Q: The target is a DUF6883 domain-containing protein from Cupriavidus, with this sequence: MTLGGDKSSSVGFDTSNLESKLSGYLLVAAHPQNQTKANWFSQALGFDRSNWRDLASQLRFDPATAVATKTTQYGQTYEQVIPITGANGKTINTTFVFMKDNSGTVRFVTGIPTKK

The starting minibinder is: QYYDKDGNLSKKDLERYVREFRKILMRLINRIKRKYKKAGKKLSDKALKRYMDKNVPKEIDRFIKANGIKPKYAPIFAEEAIGAQYSFVYNAHQ

Modelled complex:
Amino acid sequence: MTLGGDKSSSVGFDTSNLESKLSGYLLVAAHPQNQTKANWFSQALGFDRSNWRDLASQLRFDPATAVATKTTQYGQTYEQVIPITGANGKTINTTFVFMKDNSGTVRFVTGIPTKK
Amino acid sequence: QYYDKDGNLSKKDLERYVREFRKILMRLINRIKRKYKKAGKKLSDKALKRYMDKNVPKEIDRFIKANGIKPKYAPIFAEEAIGAQYSFVYNAHQ
């Protein structure tokens, strides 16, 4: 994955957790707490653990369009709508959650399936 | 208490804190569901999200204090707890 080398995608976005968050949780249909979300990413966009990098490469944090939702003493939660092109060729506006810590570092938290 | 002799918390033990916090998430969701049922009202996705967004930061702070989660791990715990919130909210309406 070359997200760290793609300066146009996000300022301050630390991508070091993406493998664990995507292939270890979000896209894991066997995880009982996450089965419905993982099924949505598979059915709607064709993502699963085997192609997590194709999703990861499209994640970005744009402070101009991200929406602040929760403040904690440890940082600010943002929701970012991103047009995601799936492995199946479909493009769906999908909401992703990021947290900007007090040092200004932004990390991926999770994705939210689009409601119909 | 899951800290080793050097004051460090393993990834596995941090995950134990997050698992314990999920019980709090379930209590929050059950509370708002009961309130709406008693009022004869339908709990919308938006109302559930608003309720959880308002209350989860408070519960994170309370949990960190009650469990003595050290400052160097509290931000990581908070991040994981927020991730769990979004999964619980999504699952509550599926």
């Amino acid at each position: 994955m070359t997200l760290g080398g793609d300066k146009s995608s996000s300022v301050g976005f630390d991508t070091s957790n993406l493998e664990s968050k995507l292939s270890g949780y979000l896209l894991v249909a066997a995880h009982p707490q996450n089965q419905t979300k993982a099924n949505w990413f598979s059915q709607a966009l064709g993502f699963d653990r085997s192609n997590w990098r194709d999703l990861a490469s499209q994640l970005r944090f744009d402070p101009a369009t991200a929406v602040a939702t929760k403040t904690t003493q440890y940082g600010q939660t943002y929701e970012q709508v991103i047009p995601i092109t799936g492995a199946n060729g479909k493009t769906i506006n999908t909401t992703f959650v990021f947290m900007k810590d007090n040092s200004g570092t932004v990390r991926f938290v999770t994705g939210i399936p689009t409601k119909k | 208490q899951y800290y080793d002799k050097d004051g460090n918390l393993s990834k596995k033990d941090l995950e134990r804190y997050v698992r314990e916090f999920r019980k709090i998430l379930m209590r929050l969701i059950n509370r708002i569901k009961r309130k709406y049922k008693k009022a004869g009202k339908k709990l919308s996705d938006k109302a559930l999200k608003r309720y959880m967004d308002k209350n989860v930061p408070k519960e994170i702070d309370r949990f960190i204090k009650a469990n003595g989660i050290k400052p160097k791990y509290a931000p990581i715990f908070a991040e994981e707890a927020i991730g769990a919130q979004y999964s619980f909210v999504y699952n509550a309406h599926q």

A: Every structure and every verdict on binding here is a prediction from a modelled interface, not a measurement.

Q: Rate Asp61Thr + Ala74Tyr + Glu79Pro in the binder: helps, hurts, or neutral?

A: Hurts badly, by prediction, so the starting design remains the reference, the best design so far. There, binder Asp61 hydrogen-bonds to target Gln73, Ala74 rests on target Tyr74, and Glu79 touches target Met99 and forms a salt bridge with Arg107. The variant cannot be placed reliably. Proline may disrupt the binder's third helix, but the three effects cannot be separated.

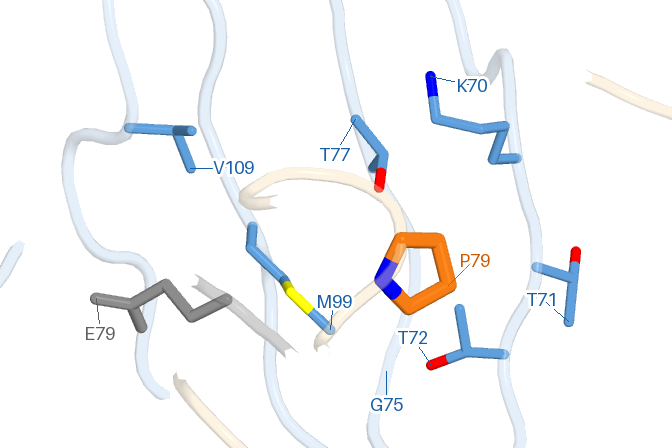
Glu79Pro laid onto the reference pose near target Thr77, Met99 and Val109, with the old side chain gray, the new one orange and target residues blue. Throughout, dashed lines are the polar contacts of just the one model drawn; a bond that most other predictions lack is treated as absent in the text.

Q: Explain how Asp45Gln changes binding.

A: It leaves predicted binding as is, and the reference stands. Asp45, in the binder's second helix, pairs with target Lys115, while uncharged glutamine finds no lasting partner. That salt bridge seems dispensable.

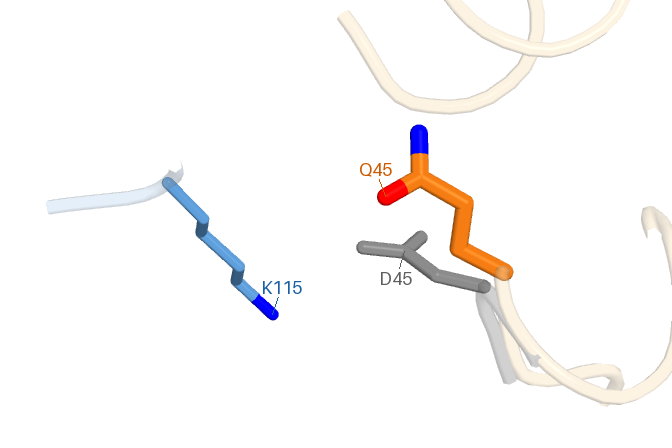
Asp45Gln beside target Lys115.

Q: Ala74Pro + Tyr86Ala + His93Leu: good idea or bad idea for binding?

A: Bad idea; predicted binding drops sharply, with no trustworthy placement. In the reference, binder Ala74 meets target Tyr74 and His93 only grazes target Lys115. Binder Tyr86 does much more, hydrogen-bonding to target Lys70 and Glu79 and lying against Val97, Thr110 and Ile112. Losing that ring is a plausible cause, though a new proline in the same helix may contribute.

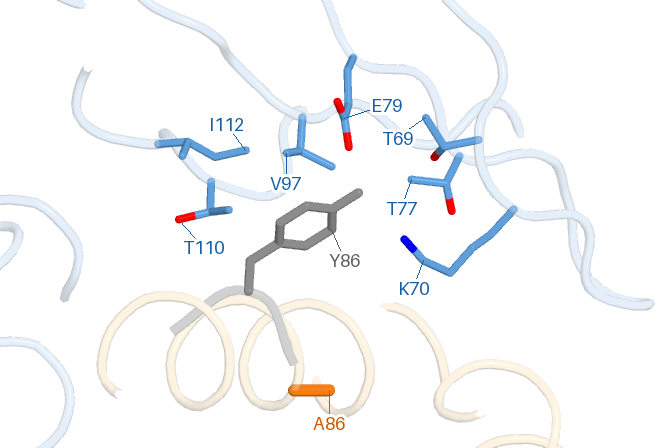
Tyr86Ala laid onto the reference pose among target Lys70, Glu79, Val97, Thr110 and Ile112.

Q: Does Pro57His + Ile64Tyr + Ile82Tyr do anything to binding at all?

A: Yes, it is predicted to weaken it greatly. Binder Pro57 normally sits against target Lys70 and Thr72, Ile64 against target Tyr74, and Ile82 against target Lys70 and Met99. Three larger rings may overcrowd this patch, but the variant gives no dependable complex to confirm that.

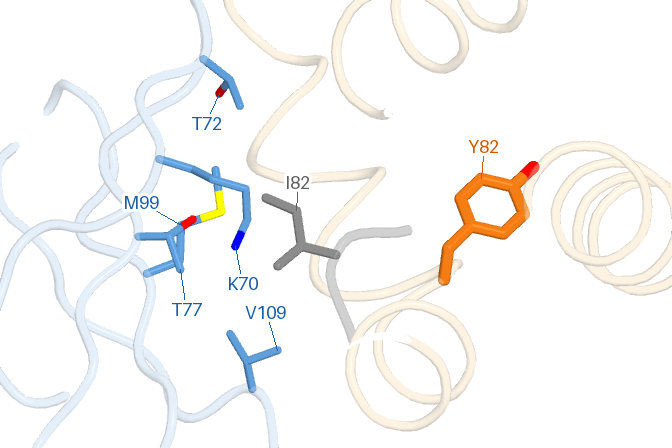
Ile82Tyr overlaid on the reference pose near target Lys70, Thr77 and Met99.

Q: How would you rate Ala78Pro: helps, hurts, or neutral?

A: Hurts, in the model. The proline keeps alanine's contact with target Tyr74 and adds Met99. Elsewhere the binder gains contacts with target Glu19, Tyr25 and Gln33, but its second helix loses salt bridges to target Lys115 and Glu79 and some packing against Lys70. Proline lacks the backbone hydrogen a helix needs, so it probably strains the third helix and alters the fit.

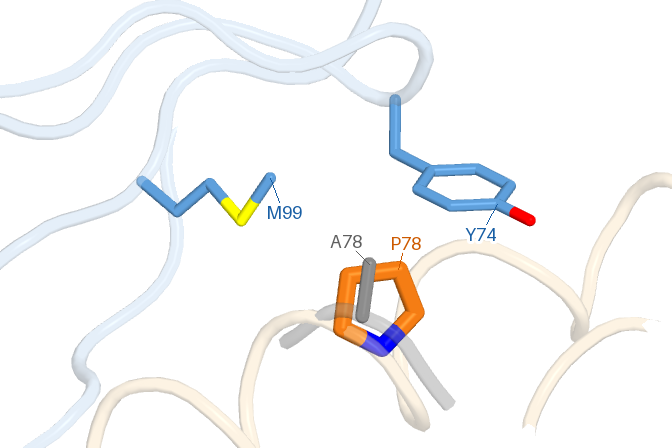
Ala78Pro with target Tyr74 and Met99.

Q: Briefly, how does Asp53Asn change binding?

A: Computed binding stays about level, so the substitution is not kept. Binder Asp53 forms a salt bridge with target Lys70 but lies near the negative target Glu79. Asparagine hydrogen-bonds to the lysine instead, so the lost attraction and the relieved repulsion may cancel.

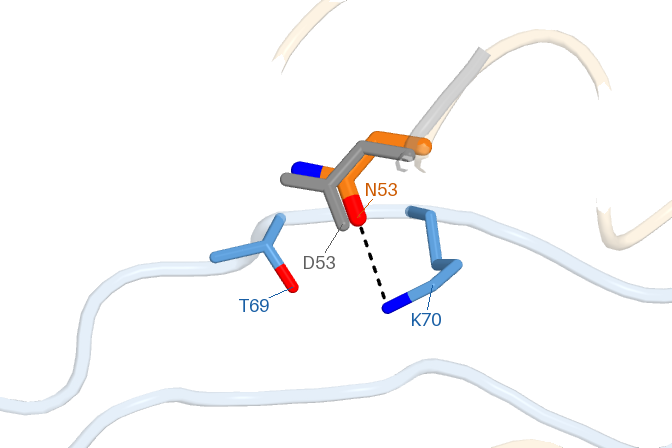
Asp53Asn near target Thr69 and Lys70.

Q: Is Lys49Arg + Gly83Phe + Tyr90Ile a good idea or a bad one?

A: A bad one; expected affinity falls. Binder Arg49 loses lysine's salt bridge with target Glu79. Phe83 reaches target Tyr25, Val109 and Thr110, where glycine only brushed Val109. Ile90 keeps target Lys37 and adds Ile112, but gives up tyrosine's contacts with Thr36 and Pro113. The lost ring may outweigh the new packing, though no substitution is isolated here.

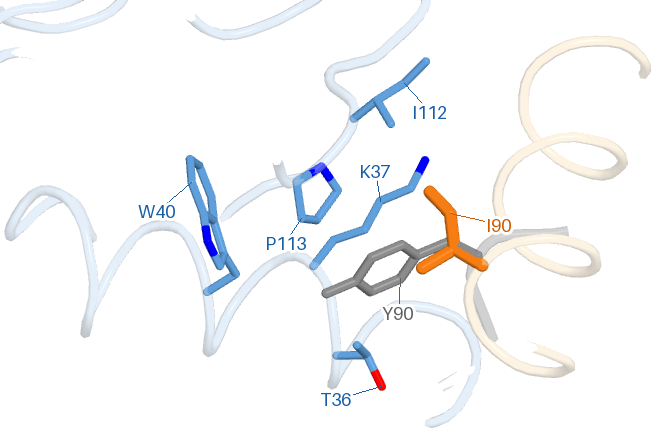
Tyr90Ile among target Thr36, Lys37, Ile112 and Pro113.

Q: Does Arg62Lys affect binding at all?

A: Not really, it is predicted to be neutral. Both side chains are positive, and neither engages the target consistently from this spot on the binder's second helix.

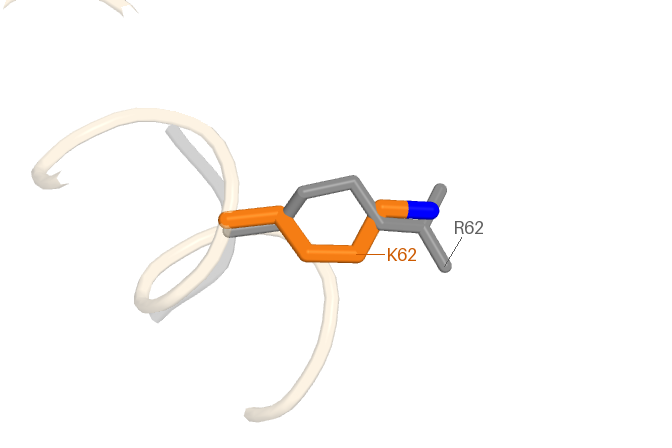
Arg62Lys, with no target residue near enough to draw.

Q: Rate Ile82Val: helps, hurts, or neutral?

A: Neutral, as computed, so isoleucine stays. The shorter valine still meets target Met99 but no longer reaches Lys70, and binder Glu79 slips off target Met99. A slightly smaller branched side chain appears sufficient here.

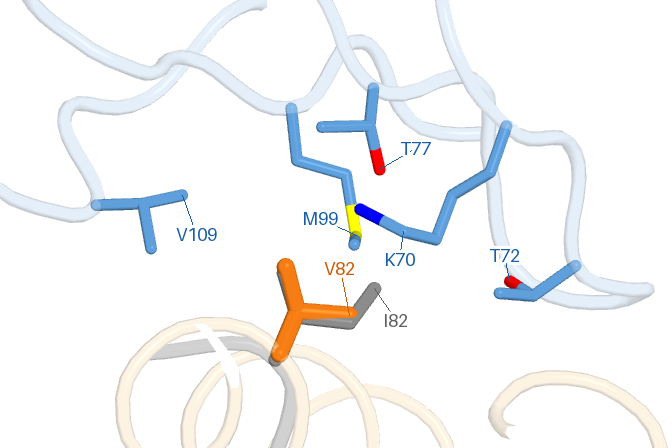
Ile82Val with target Lys70, Thr77, Met99 and Val109.

Q: What does Pro75Met + Glu80Arg + Ser87Val do to binding?

A: It severely erodes predicted binding, leaving no credible bound arrangement. In the reference, binder Pro75 touches target Tyr74, Glu80 pairs with target Lys21, and Ser87 hydrogen-bonds to target Tyr25. Methionine adds bulk, arginine reverses a charge and valine removes a hydroxyl. This step cannot say which matters most.

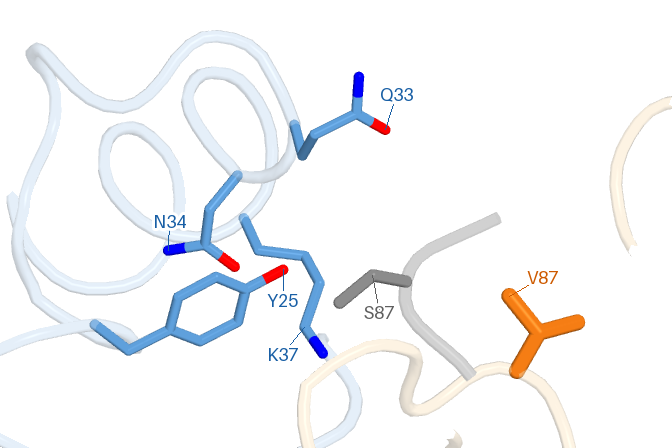
Ser87Val placed on the reference pose near target Tyr25, Asn34 and Lys37.

Q: Lys49Val: good idea or bad idea?

A: Neither, really. Modelled binding holds steady, and the reference is unchanged. Valine cannot make lysine's salt bridge to target Glu79, while binder Ile82 picks up target Thr77. This ion pair also looks optional, perhaps because water competes for both charges.

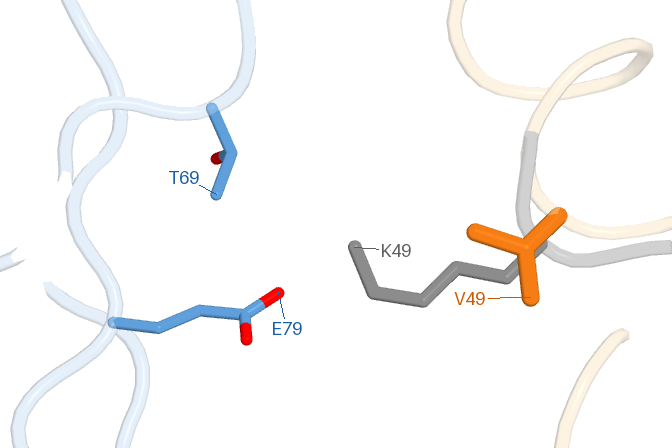
Lys49Val near target Thr69 and Glu79.

Q: Does Pro57Lys + Gly83Phe + Tyr90Gln make any difference to binding?

A: Yes, predicted binding is far weaker, and the binder shifts on the target. Lys57 meets target Gln73 in place of proline's partners, Lys70 and Thr72. Phe83 again covers target Tyr25, Val109 and Thr110, but Gln90 holds none of tyrosine's contacts. Both steps that add Phe83 also remove Tyr90, so either change could be costly, as could Lys57 here.

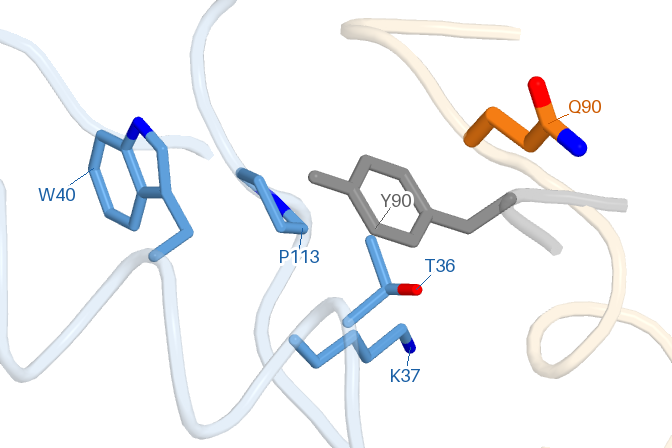
Tyr90Gln with target Thr36, Lys37, Trp40 and Pro113.

Q: Does Ala74Val + Ala78Gly + Tyr90Asp help, hurt, or come out neutral?

A: It hurts, according to the prediction. Binder Val74 retains contact with target Tyr74, which Gly78 now hardly reaches. Asp90 forms a salt bridge with target Lys37 but leaves Thr36 and Pro113. A charge may be a poor exchange for the ring, and glycine may also loosen the helix.

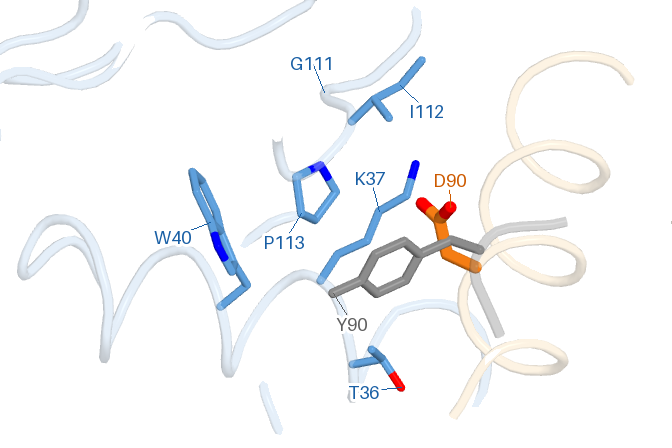
Tyr90Asp near target Thr36, Lys37 and Pro113.

Q: Explain briefly how Asp45Asn + Lys49Glu + Glu80Lys changes binding.

A: It leaves computed binding much the same and is not carried forward. These binder positions lose their salt bridges with target Lys115, Glu79 and Lys21, respectively, so none of those pairs seems essential. That also makes charge reversal at binder position 80 an unlikely sole explanation for the earlier result with Glu80Arg.

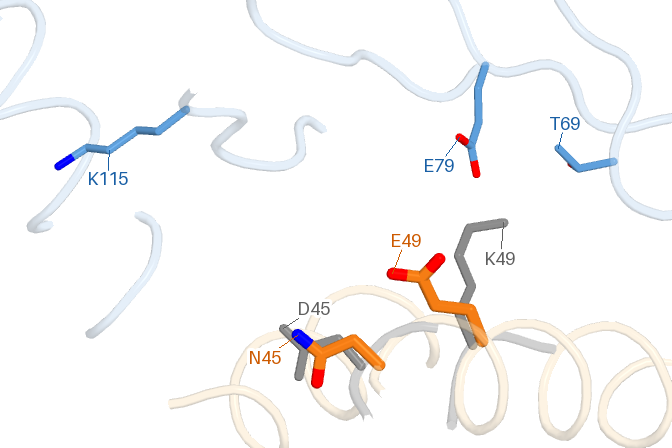
Lys49Glu + Asp45Asn with target Thr69, Glu79 and Lys115.

Q: What about Ile82Ala + Gln85Glu + Gln94Met, good idea or bad?

A: Bad idea; modelled binding drops. Binder Glu85 adds a salt bridge to glutamine's contact with target Lys70, but Ala82 only skims target Lys70 and Met99, and Met94, at the binder's tail, loses target Thr36. Since valine is tolerated at position 82, alanine may simply be too small, although the other substitutions could share the cost.

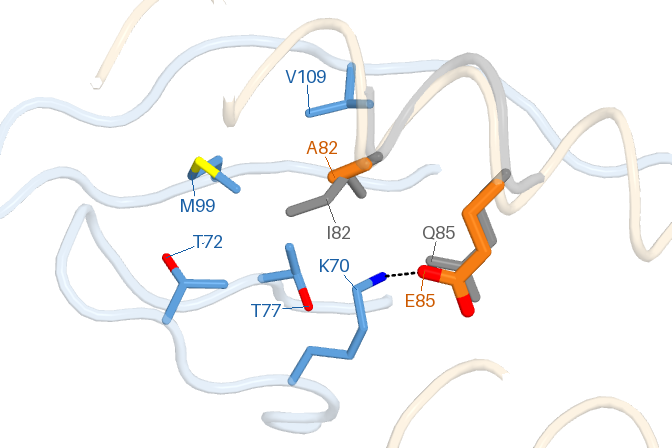
Ile82Ala + Gln85Glu among target Lys70, Thr77, Met99 and Val109.

Q: Does Ser87Asp do anything to binding?

A: Yes, it strengthens predicted binding, and this variant becomes the reference. From the binder's third helix, aspartate keeps serine's hydrogen bond to target Tyr25, also presses against that residue, and adds a salt bridge with target Lys37. The gain belongs to this one substitution, probably because it adds a matching charge without sacrificing the existing polar contact.

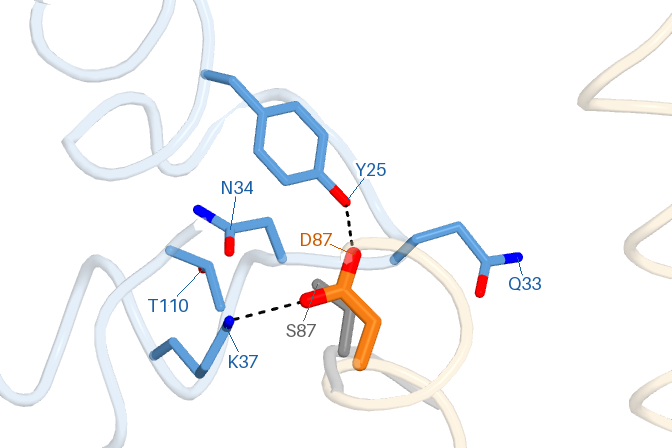
Ser87Asp with target Tyr25, Asn34 and Lys37.

Q: On that reference, rate Ile82Thr: helps, hurts, or neutral?

A: Neutral, by prediction, so Ile82 remains. In this reference isoleucine leans on target Lys70, whereas threonine meets Met99. Binder Pro75 and Ala78 lose target Tyr74, while binder Ile60 gains target Thr72 and binder Glu79 hydrogen-bonds to target Asn17. Threonine branches like valine and isoleucine, suggesting that shape matters more here than strict hydrophobicity.

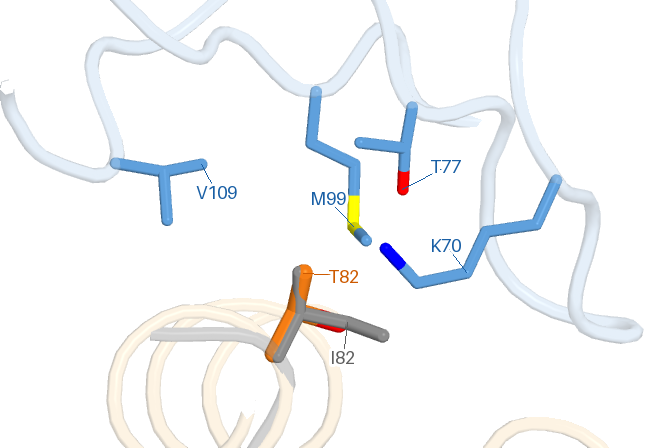
Ile82Thr near target Lys70, Thr77, Met99 and Val109.

Q: How, in short, does Asp61Glu + Gly83Glu + Tyr90Trp change binding?

A: It boosts predicted binding, and all three substitutions are kept. The longer binder Glu61 hydrogen-bonds to the backbone of target Gln73, where aspartate bonded to the side chain, and also reaches target Thr72, which binder Pro57 releases. Glu83 fills space that glycine left open, lying against target Tyr25 and Val109 and forming a salt bridge with Lys21. Trp90 preserves tyrosine's packing against target Lys37 and Pro113, hydrogen-bonds to Thr36 and extends to Lys115. Each looks chemically suited to its site, but the credit belongs to the set.

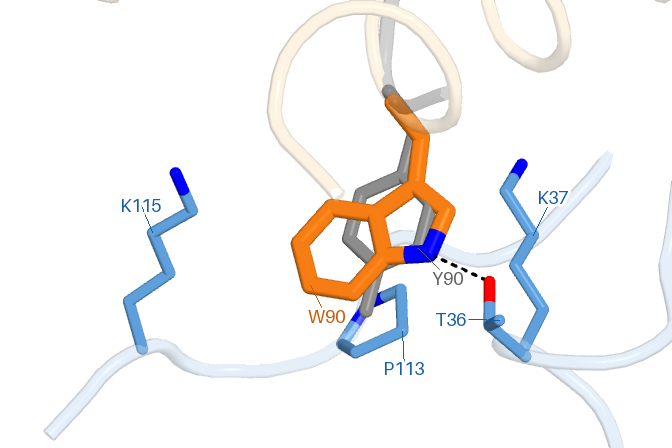
Tyr90Trp with target Thr36, Lys37, Pro113 and Lys115.

Q: Which design comes out best overall?

A: The starting binder with Asp61Glu + Gly83Glu + Ser87Asp + Tyr90Trp, which is predicted to bind better than the original through a confidently modelled interface: QYYDKDGNLSKKDLERYVREFRKILMRLINRIKRKYKKAGKKLSDKALKRYMDKNVPKEIERFIKANGIKPKYAPIFAEEAIEAQYDFVWNAHQ

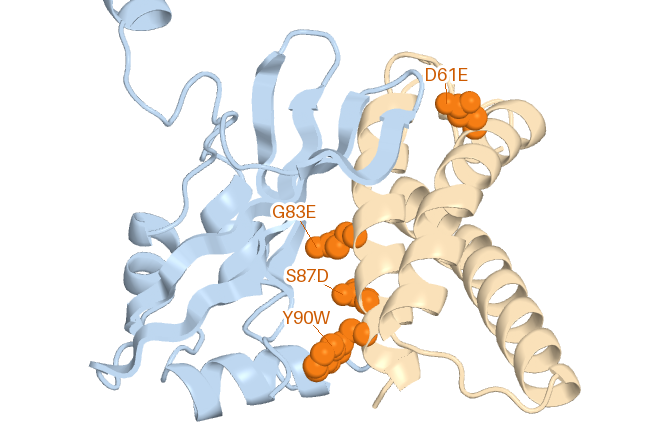
The whole final complex, with the target pale blue, the binder pale orange and the side chains that differ from the start as orange spheres.

Q: What does this target want from a binder?

A: The predictions favor an interface carried mainly by the binder's third helix, combining aromatic rings with well-placed acids. Binder Tyr86 covers target Val97, Thr110 and Ile112 while hydrogen-bonding to Lys70 and Glu79. Binder position 90 seems to need a large aromatic against target Lys37 and Pro113, since every variant with isoleucine, glutamine or aspartate there fares worse. Both readings rest on combined substitutions.

The clearest single preference is aspartate at binder position 87, facing target Tyr25 and Lys37. Glutamates at binder positions 83 and 61, facing target Lys21 and Gln73, are favored together with Trp90. Binder position 82 suits a medium, branched side chain near target Met99, while the charges at binder positions 45, 49, 53 and 80 can change at little predicted cost.

The predictions disfavor proline at binder position 78. Less certainly, they argue against other new prolines or glycine in that helix, bulky rings at binder positions 57, 64 and 82 together, and trimming Ile82 or Tyr86 to alanine.